Designing a minibinder against a bacterial cell division protein

A site built largely from beta strands poses a double chemical problem. Exposed backbone groups need hydrogen-bond partners in the proper register, while the nonpolar side chains beside them need cover from water. Here the site belongs to a bacterial cell division protein, and the binder has 66 residues.

Target sequence: MARKNEYGDIKEAEKVNTVLSDTTSFNGIMKFKTSLKINGKFNGEIISEGFLIVGERATVKANIKADSVVIAGEVKGNVEARERLELLSTGKLYGNIKTKKLKMADGVIFEGKCEMIRPDMDKQVDRSGILSTSSNSIGVV

Starting binder: SEDERMRERAREIARKFEAALQTGASIEYWEVERDGDSAILYIRLSDDQEIEFEFDPDINEFTVEQ

At the start, the binder's third strand pairs with the backbone of target I29, K31 and K33, while its first helix lies against target L20, T24 and F26. All structures and outcomes here are computed predictions about the interface, not measurements. Each candidate is made from the best design so far, called the template, and compared with it. Residues belong to the binder unless marked as the target's.

1. With F53Y+F62I in place, the target is predicted to be engaged better than by the starting template. Y53, on the third strand, keeps the old ring's contacts with target F26 and M30, adds target N27 and G28, and hydrogen-bonds to the backbone of target N27, plausibly through its new hydroxyl. On the fourth strand, I62 rests against target F26, where phenylalanine only grazed target N27. Although E50 loses its salt bridge to target K33, both substitutions are carried forward.

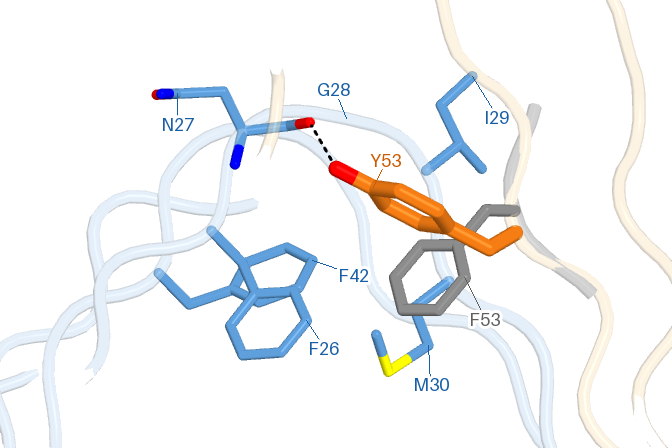
F53Y is shown near target F26, N27 and M30, with the old side chain gray, the new one orange and target residues blue. In every panel, a dashed line is a polar contact in that particular model; the text follows the consensus of the predictions, so the two can differ.

2. After D47N+E65N, the predicted affinity for the target is lower. Loop residue N47 gains a hydrogen bond to the backbone of target N17, but N65 loses the backbone pairing with target T23. Q49 and E50 also give up bonds to the backbone of target K33. The losses appear to outweigh the gains, and the template stays.

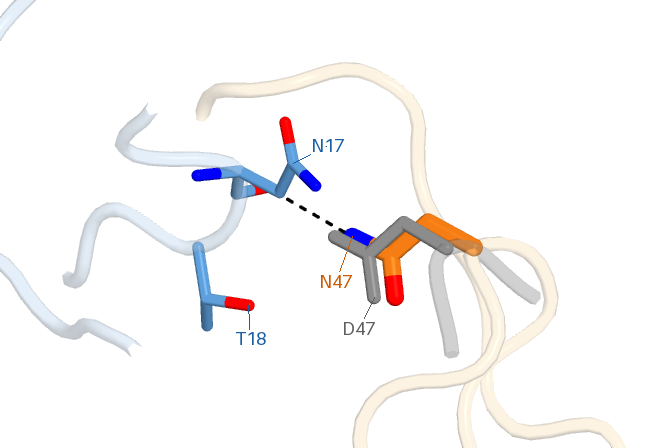
D47N is shown beside target N17 and T18.

3. F17I+L21F+V64N seems to diminish predicted affinity greatly, leaving no reliable binding pose. In the template, helix residue F17 touches target L20, F26 and M30, V64 lies against target T24, and L21 makes only glancing contact. Shrinking the aromatic residue and making the valine polar could undo that packing, though the bulkier F21 may also contribute.

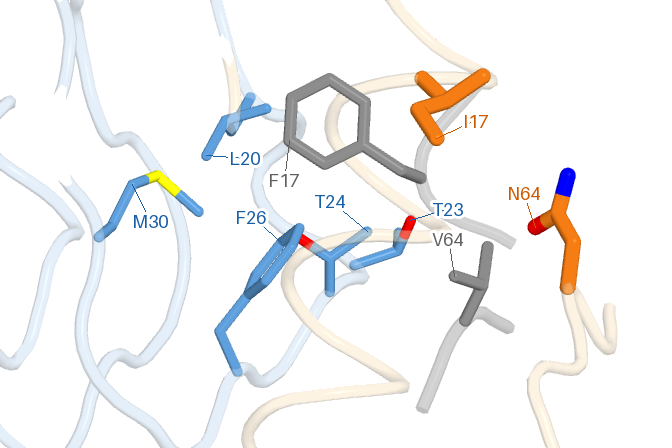
F17I and V64N are laid onto the template's pose near target L20, T24, F26 and M30.

4. With Q22S+Y53R+E65D in place, modelled engagement is far worse than the template's, and the binder cannot be placed with confidence. Q22 and E65 ordinarily pair with the backbone of target V19 and T23, respectively. Arginine at 53 would bring a charge to the nonpolar surface of target F26 and M30, a plausible cost that this candidate does not isolate.

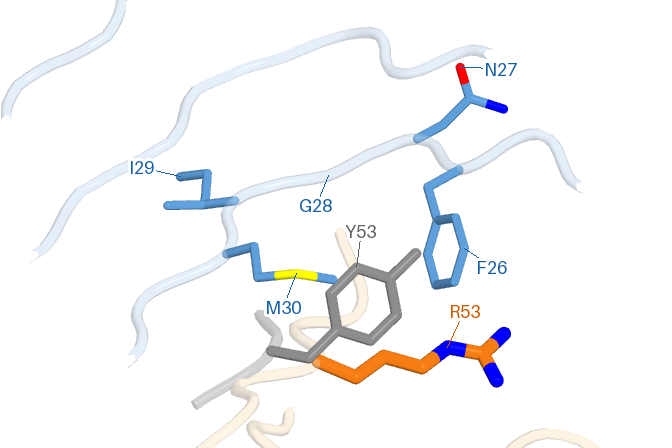
Y53R is laid onto the template's pose beside target F26 through M30.

5. After T23M+Q49D, the expected affinity is far lower, and no dependable complex emerges. The template's Q49 hydrogen-bonds to target T18, K33, T34 and S35, while its T23 bonds to the backbone of target N17. Aspartate is shorter than glutamine and lacks its side-chain donor, and methionine has no hydroxyl, so both may disrupt this polar patch.

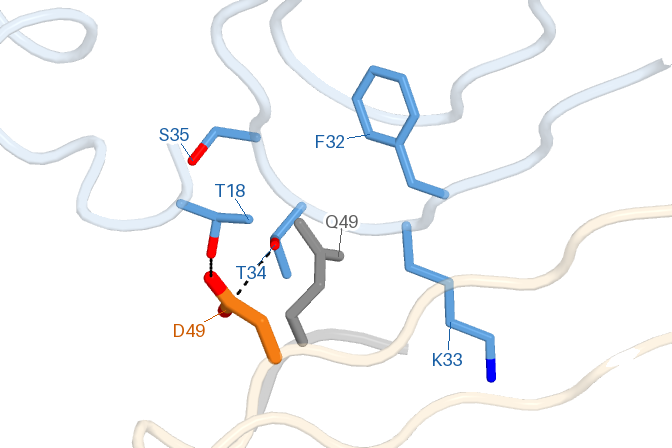
Q49D is shown with target T18 and F32 through S35.

6. Q22E+T23N+I62F seems to diminish computed affinity sharply, and the pose becomes uncertain. Two substitutions alter the loop that meets target N17, V19 and S21, one by adding a negative charge. The third restores the starting phenylalanine where isoleucine touched target F26. Without a trustworthy structure, the contacts cannot say which matters most.

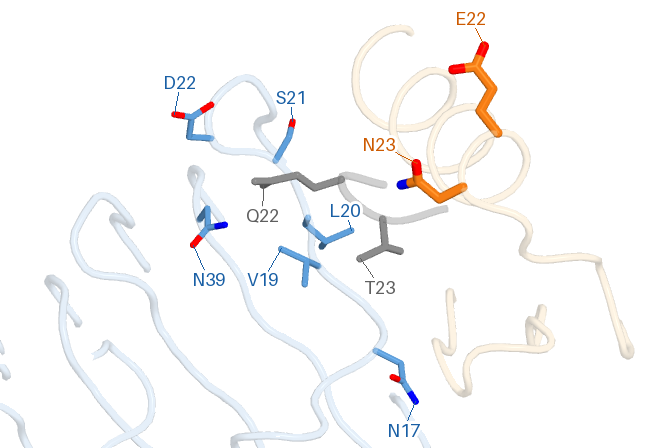
Q22E and T23N are laid onto the template's pose near target N17, V19, S21 and N39.

7. With E33S+Y53L+I62F in place, the target is predicted to be engaged worse than by the template. L53 still touches target F26 and M30, but loses target N27 and G28 along with the hydrogen bond. F62 reaches target T24 and F26, yet F17 and A20 no longer pack against target F26, suggesting a poorer fit around that ring. Position 33 has no lasting target contact in either form.

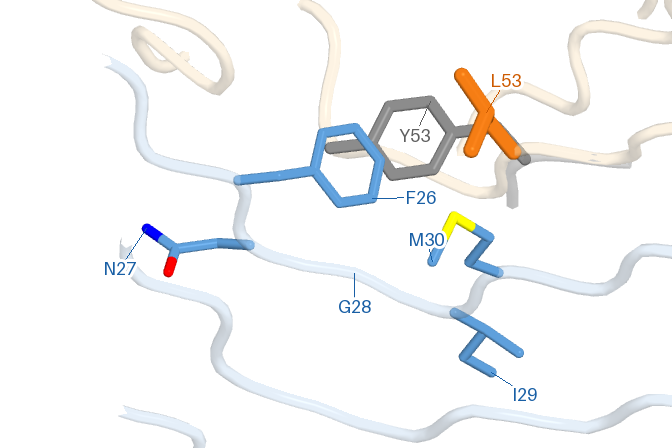
Y53L is shown alongside target F26 through M30.

8. After S38R+E61P, the predicted affinity is far higher, and both substitutions enter the template. R38, on the second strand, only brushes target G28 and I29, where serine had no stable contact. P61 keeps the backbone bond that glutamate made with target N27. The contacts do not explain so large a gain. Proline may stiffen the loop before the fourth strand, and both changes make an acidic binder less negative, but these are conjectures.

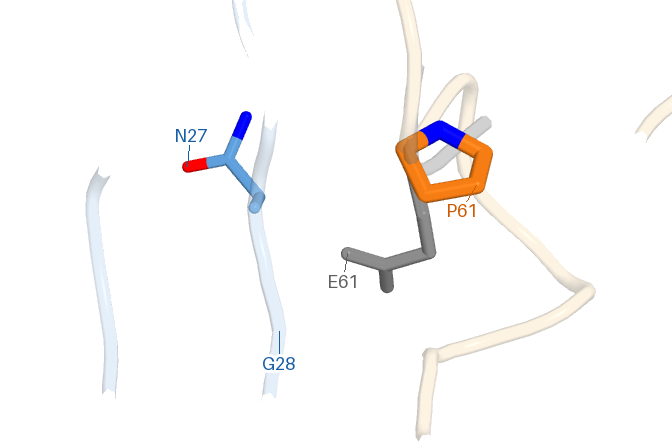
E61P is shown next to target N27 and G28.

9. A25V+A39G+D47N seems to enhance predicted affinity, and all three are carried forward. Where aspartate simply lay against target N17, N47 hydrogen-bonds to its backbone and to target T18, as suits an amide that can both donate and accept. V25 now grazes target N17, while position 39 stays out of contact. Q22 also trades its bond to target N39 for bonds to the backbone of target N17 and V19. D47N was part of the setback in candidate 2, so its context or companions evidently matter.

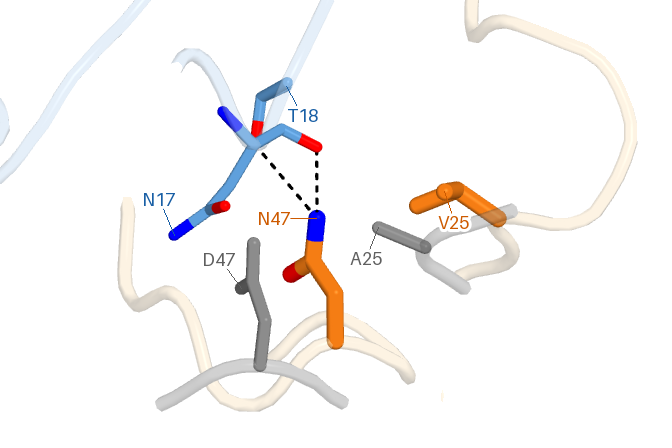
D47N and A25V are shown with target N17 and T18.

10. With A20R+N47D in place, computed engagement is far worse. R20, in the first helix, keeps the backbone bond to target S21 but loses alanine's contact with target F26, perhaps because a long, charged side chain cannot tuck in as closely. D47 gives up both hydrogen bonds just gained at that position. Either substitution could account for the drop.

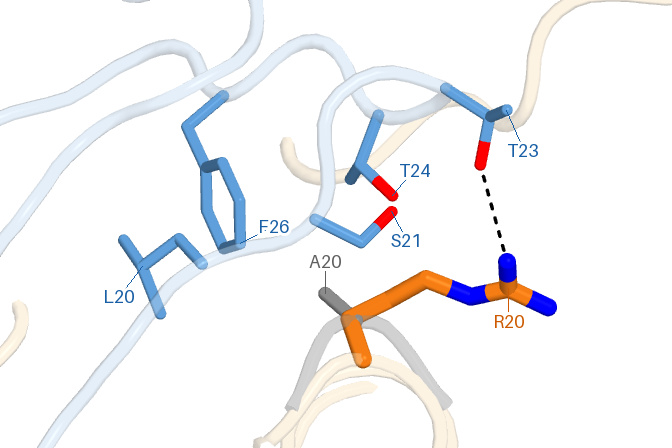
A20R is shown near target S21, T24 and F26.

11. After I51S+V64A, the modelled affinity is far lower, with no convincing placement of the binder. In the template, I51 on the third strand meets target M30, and V64 on the fourth meets target T24. Trimming both branched side chains probably removes nonpolar cover from two parts of the interface at once.

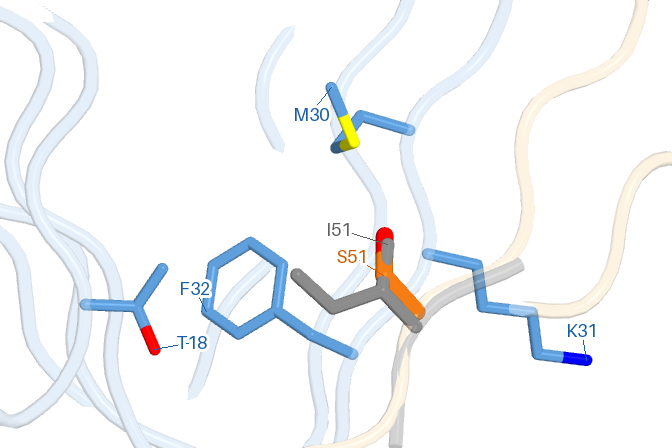
I51S is laid onto the template's pose near target T18, M30, K31 and F32.

12. E50M+E54M+I62V seems to diminish predicted affinity. Locally little changes: M50 still skims target K31 through K33, M54 keeps its backbone bond and packing with target I29, and V62 still touches target F26. Farther away, Q22 reverts toward its earlier contacts, losing the bonds gained in candidate 9. The contacts at the substituted positions offer no clear cause.

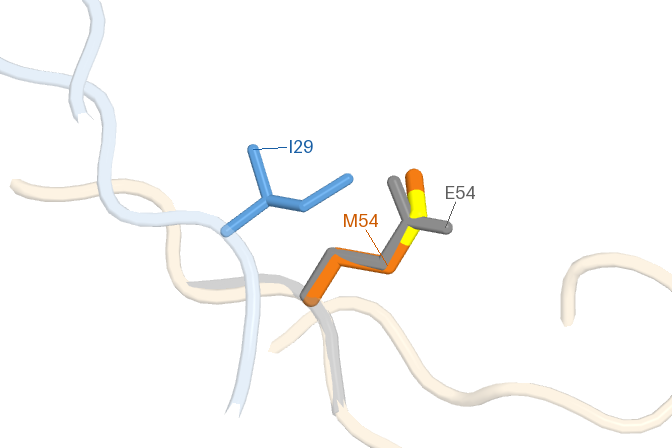
E54M is shown against target I29.

13. With E52Y+Y53F in place, the target is expected to be engaged far worse than by the template. Y52 keeps the backbone bond to target K31 but no longer packs against it, and the negative charge beside that lysine is gone. F53 reaches target F42 but loses target F26 and the hydrogen bond to target N27. This fits a role for the Y53 hydroxyl without isolating it.

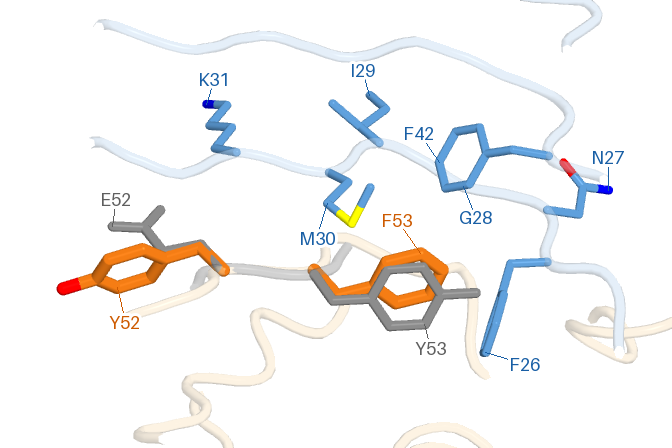
Y53F and E52Y are shown with target F26 through K31 and F42.

14. After I62H+T63Y, the predicted affinity is far lower. Neither new residue holds on to the target, whereas I62 touched target F26 and T63 paired with the backbone of target S25. The flanking backbone bonds from P61 and E65 vanish too, as does V64's packing. The fourth strand appears to peel away, showing how side-chain changes can cost main-chain bonds.

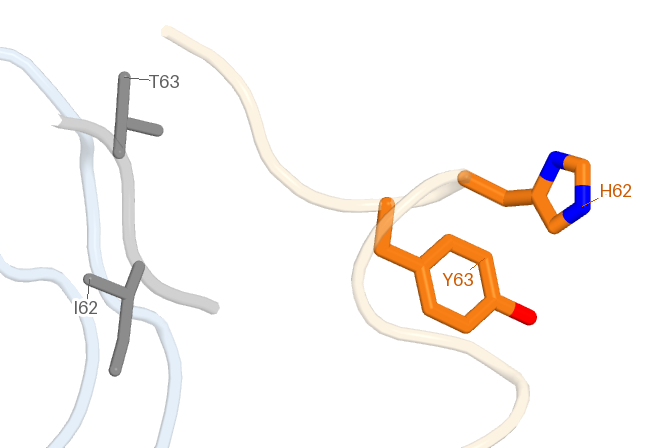
T63Y and I62H are shown with the old binder laid onto the new pose and no target residue close enough to draw.

15. F17I+L21V+Y53F seems to diminish modelled affinity greatly. I17 keeps target F26 but no longer reaches target M30, and V21 remains marginal. F53 touches a broader stretch of the target than tyrosine did, yet lacks the bond to target N27, while P61 and T63 lose their backbone pairing. Wider contact at one position need not mean a better interface.

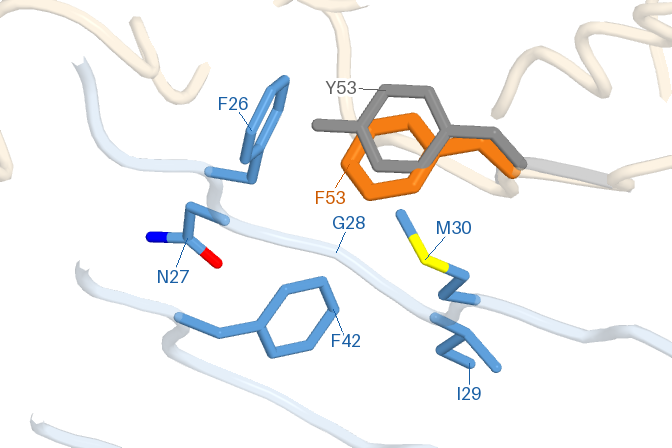
Y53F is shown beside target F26 through M30 and F42.

16. With E54W+E65Q in place, the target is predicted to be engaged about as well as by the template, which is retained. W54 preserves the backbone bond and packing with target I29 and adds contact with target K31. Q65 preserves the backbone bond to target T23. These positions probably work mainly through the main chain, so the extra aromatic surface brings no evident benefit.

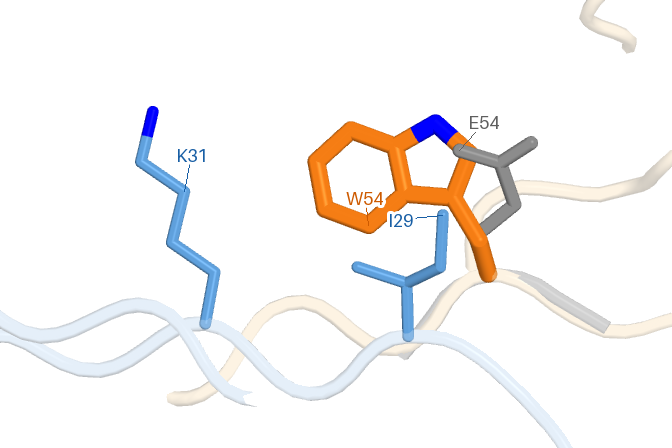
E54W is shown with target I29 and K31.

17. After A20K+I51A, the computed affinity is far lower, and no reliable pose is found. Lysine puts length and charge where alanine sat against target T24 and F26, while A51 removes most of the side chain that met target M30. The result echoes candidates 10 and 11, although neither position is changed alone.

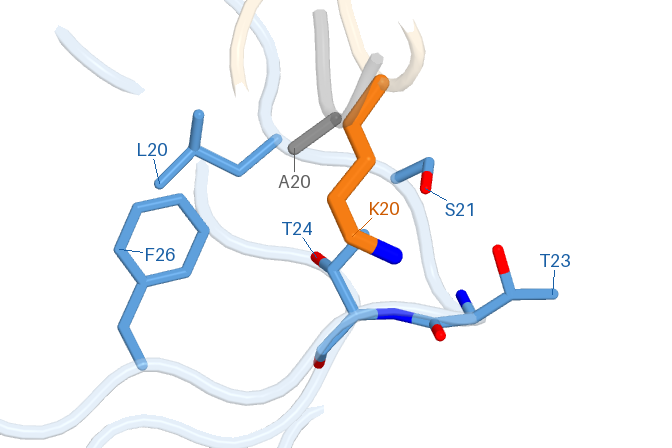
A20K is laid onto the template's pose near target S21, T24 and F26.

18. Q49L+I62S seems to diminish predicted affinity severely. L49 leans on target T18 but cannot replace glutamine's hydrogen bond to target T34. S62 loses target F26, and its neighbours P61 and T63 lose their backbone bonds. As in candidate 14, a polar residue at 62 accompanies a loosened fourth strand, suggesting that nonpolar packing helps hold it in place.

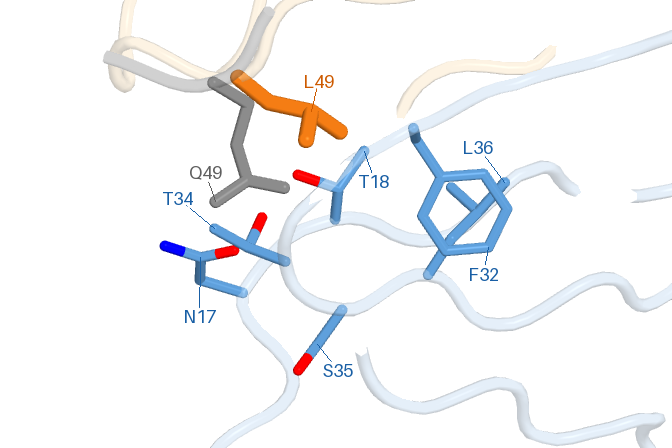
Q49L is shown near target T18, F32, T34 and S35.

The best design overall is candidate 9, which carries A25V+S38R+A39G+D47N+F53Y+E61P+F62I. It is predicted to engage the target far better than the starting binder, with a confidently modelled interface.

Final binder: SEDERMRERAREIARKFEAALQTGVSIEYWEVERDGDRGILYIRLSNDQEIEYEFDPDINPITVEQ

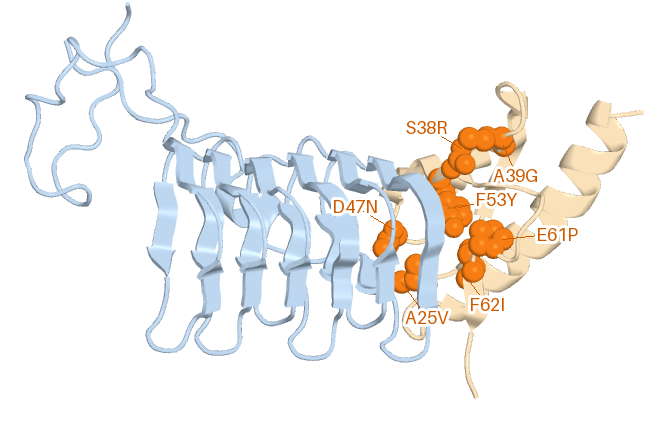
The whole final complex is shown with the target pale blue, the binder pale orange and side chains that differ from the start as orange spheres.

The predictions favor a binder that pairs with the target's backbone along two stretches: E52 and E54 with target K31 and I29, and P61, T63 and E65 with target N27, S25 and T23. Around target T24, F26 and M30, they favor close nonpolar packing from aromatic F17, small A20 and branched I51, I62 and V64, with Y53 supplying both a ring and a hydrogen bond. Near target N17 through V19 and T34, they favor the neutral amides Q22, N47 and Q49. R38 and P61 are favored as a pair, for uncertain reasons.

Because substitutions always come in groups, these preferences are inferences. On that basis, the predictions favor avoiding long, charged residues at 20, small ones at 51, polar ones at 62 and replacement of the tyrosine at 53. Positions 54 and 65 allow some variety, whereas candidates that lose the fourth strand's backbone pairing consistently fare poorly.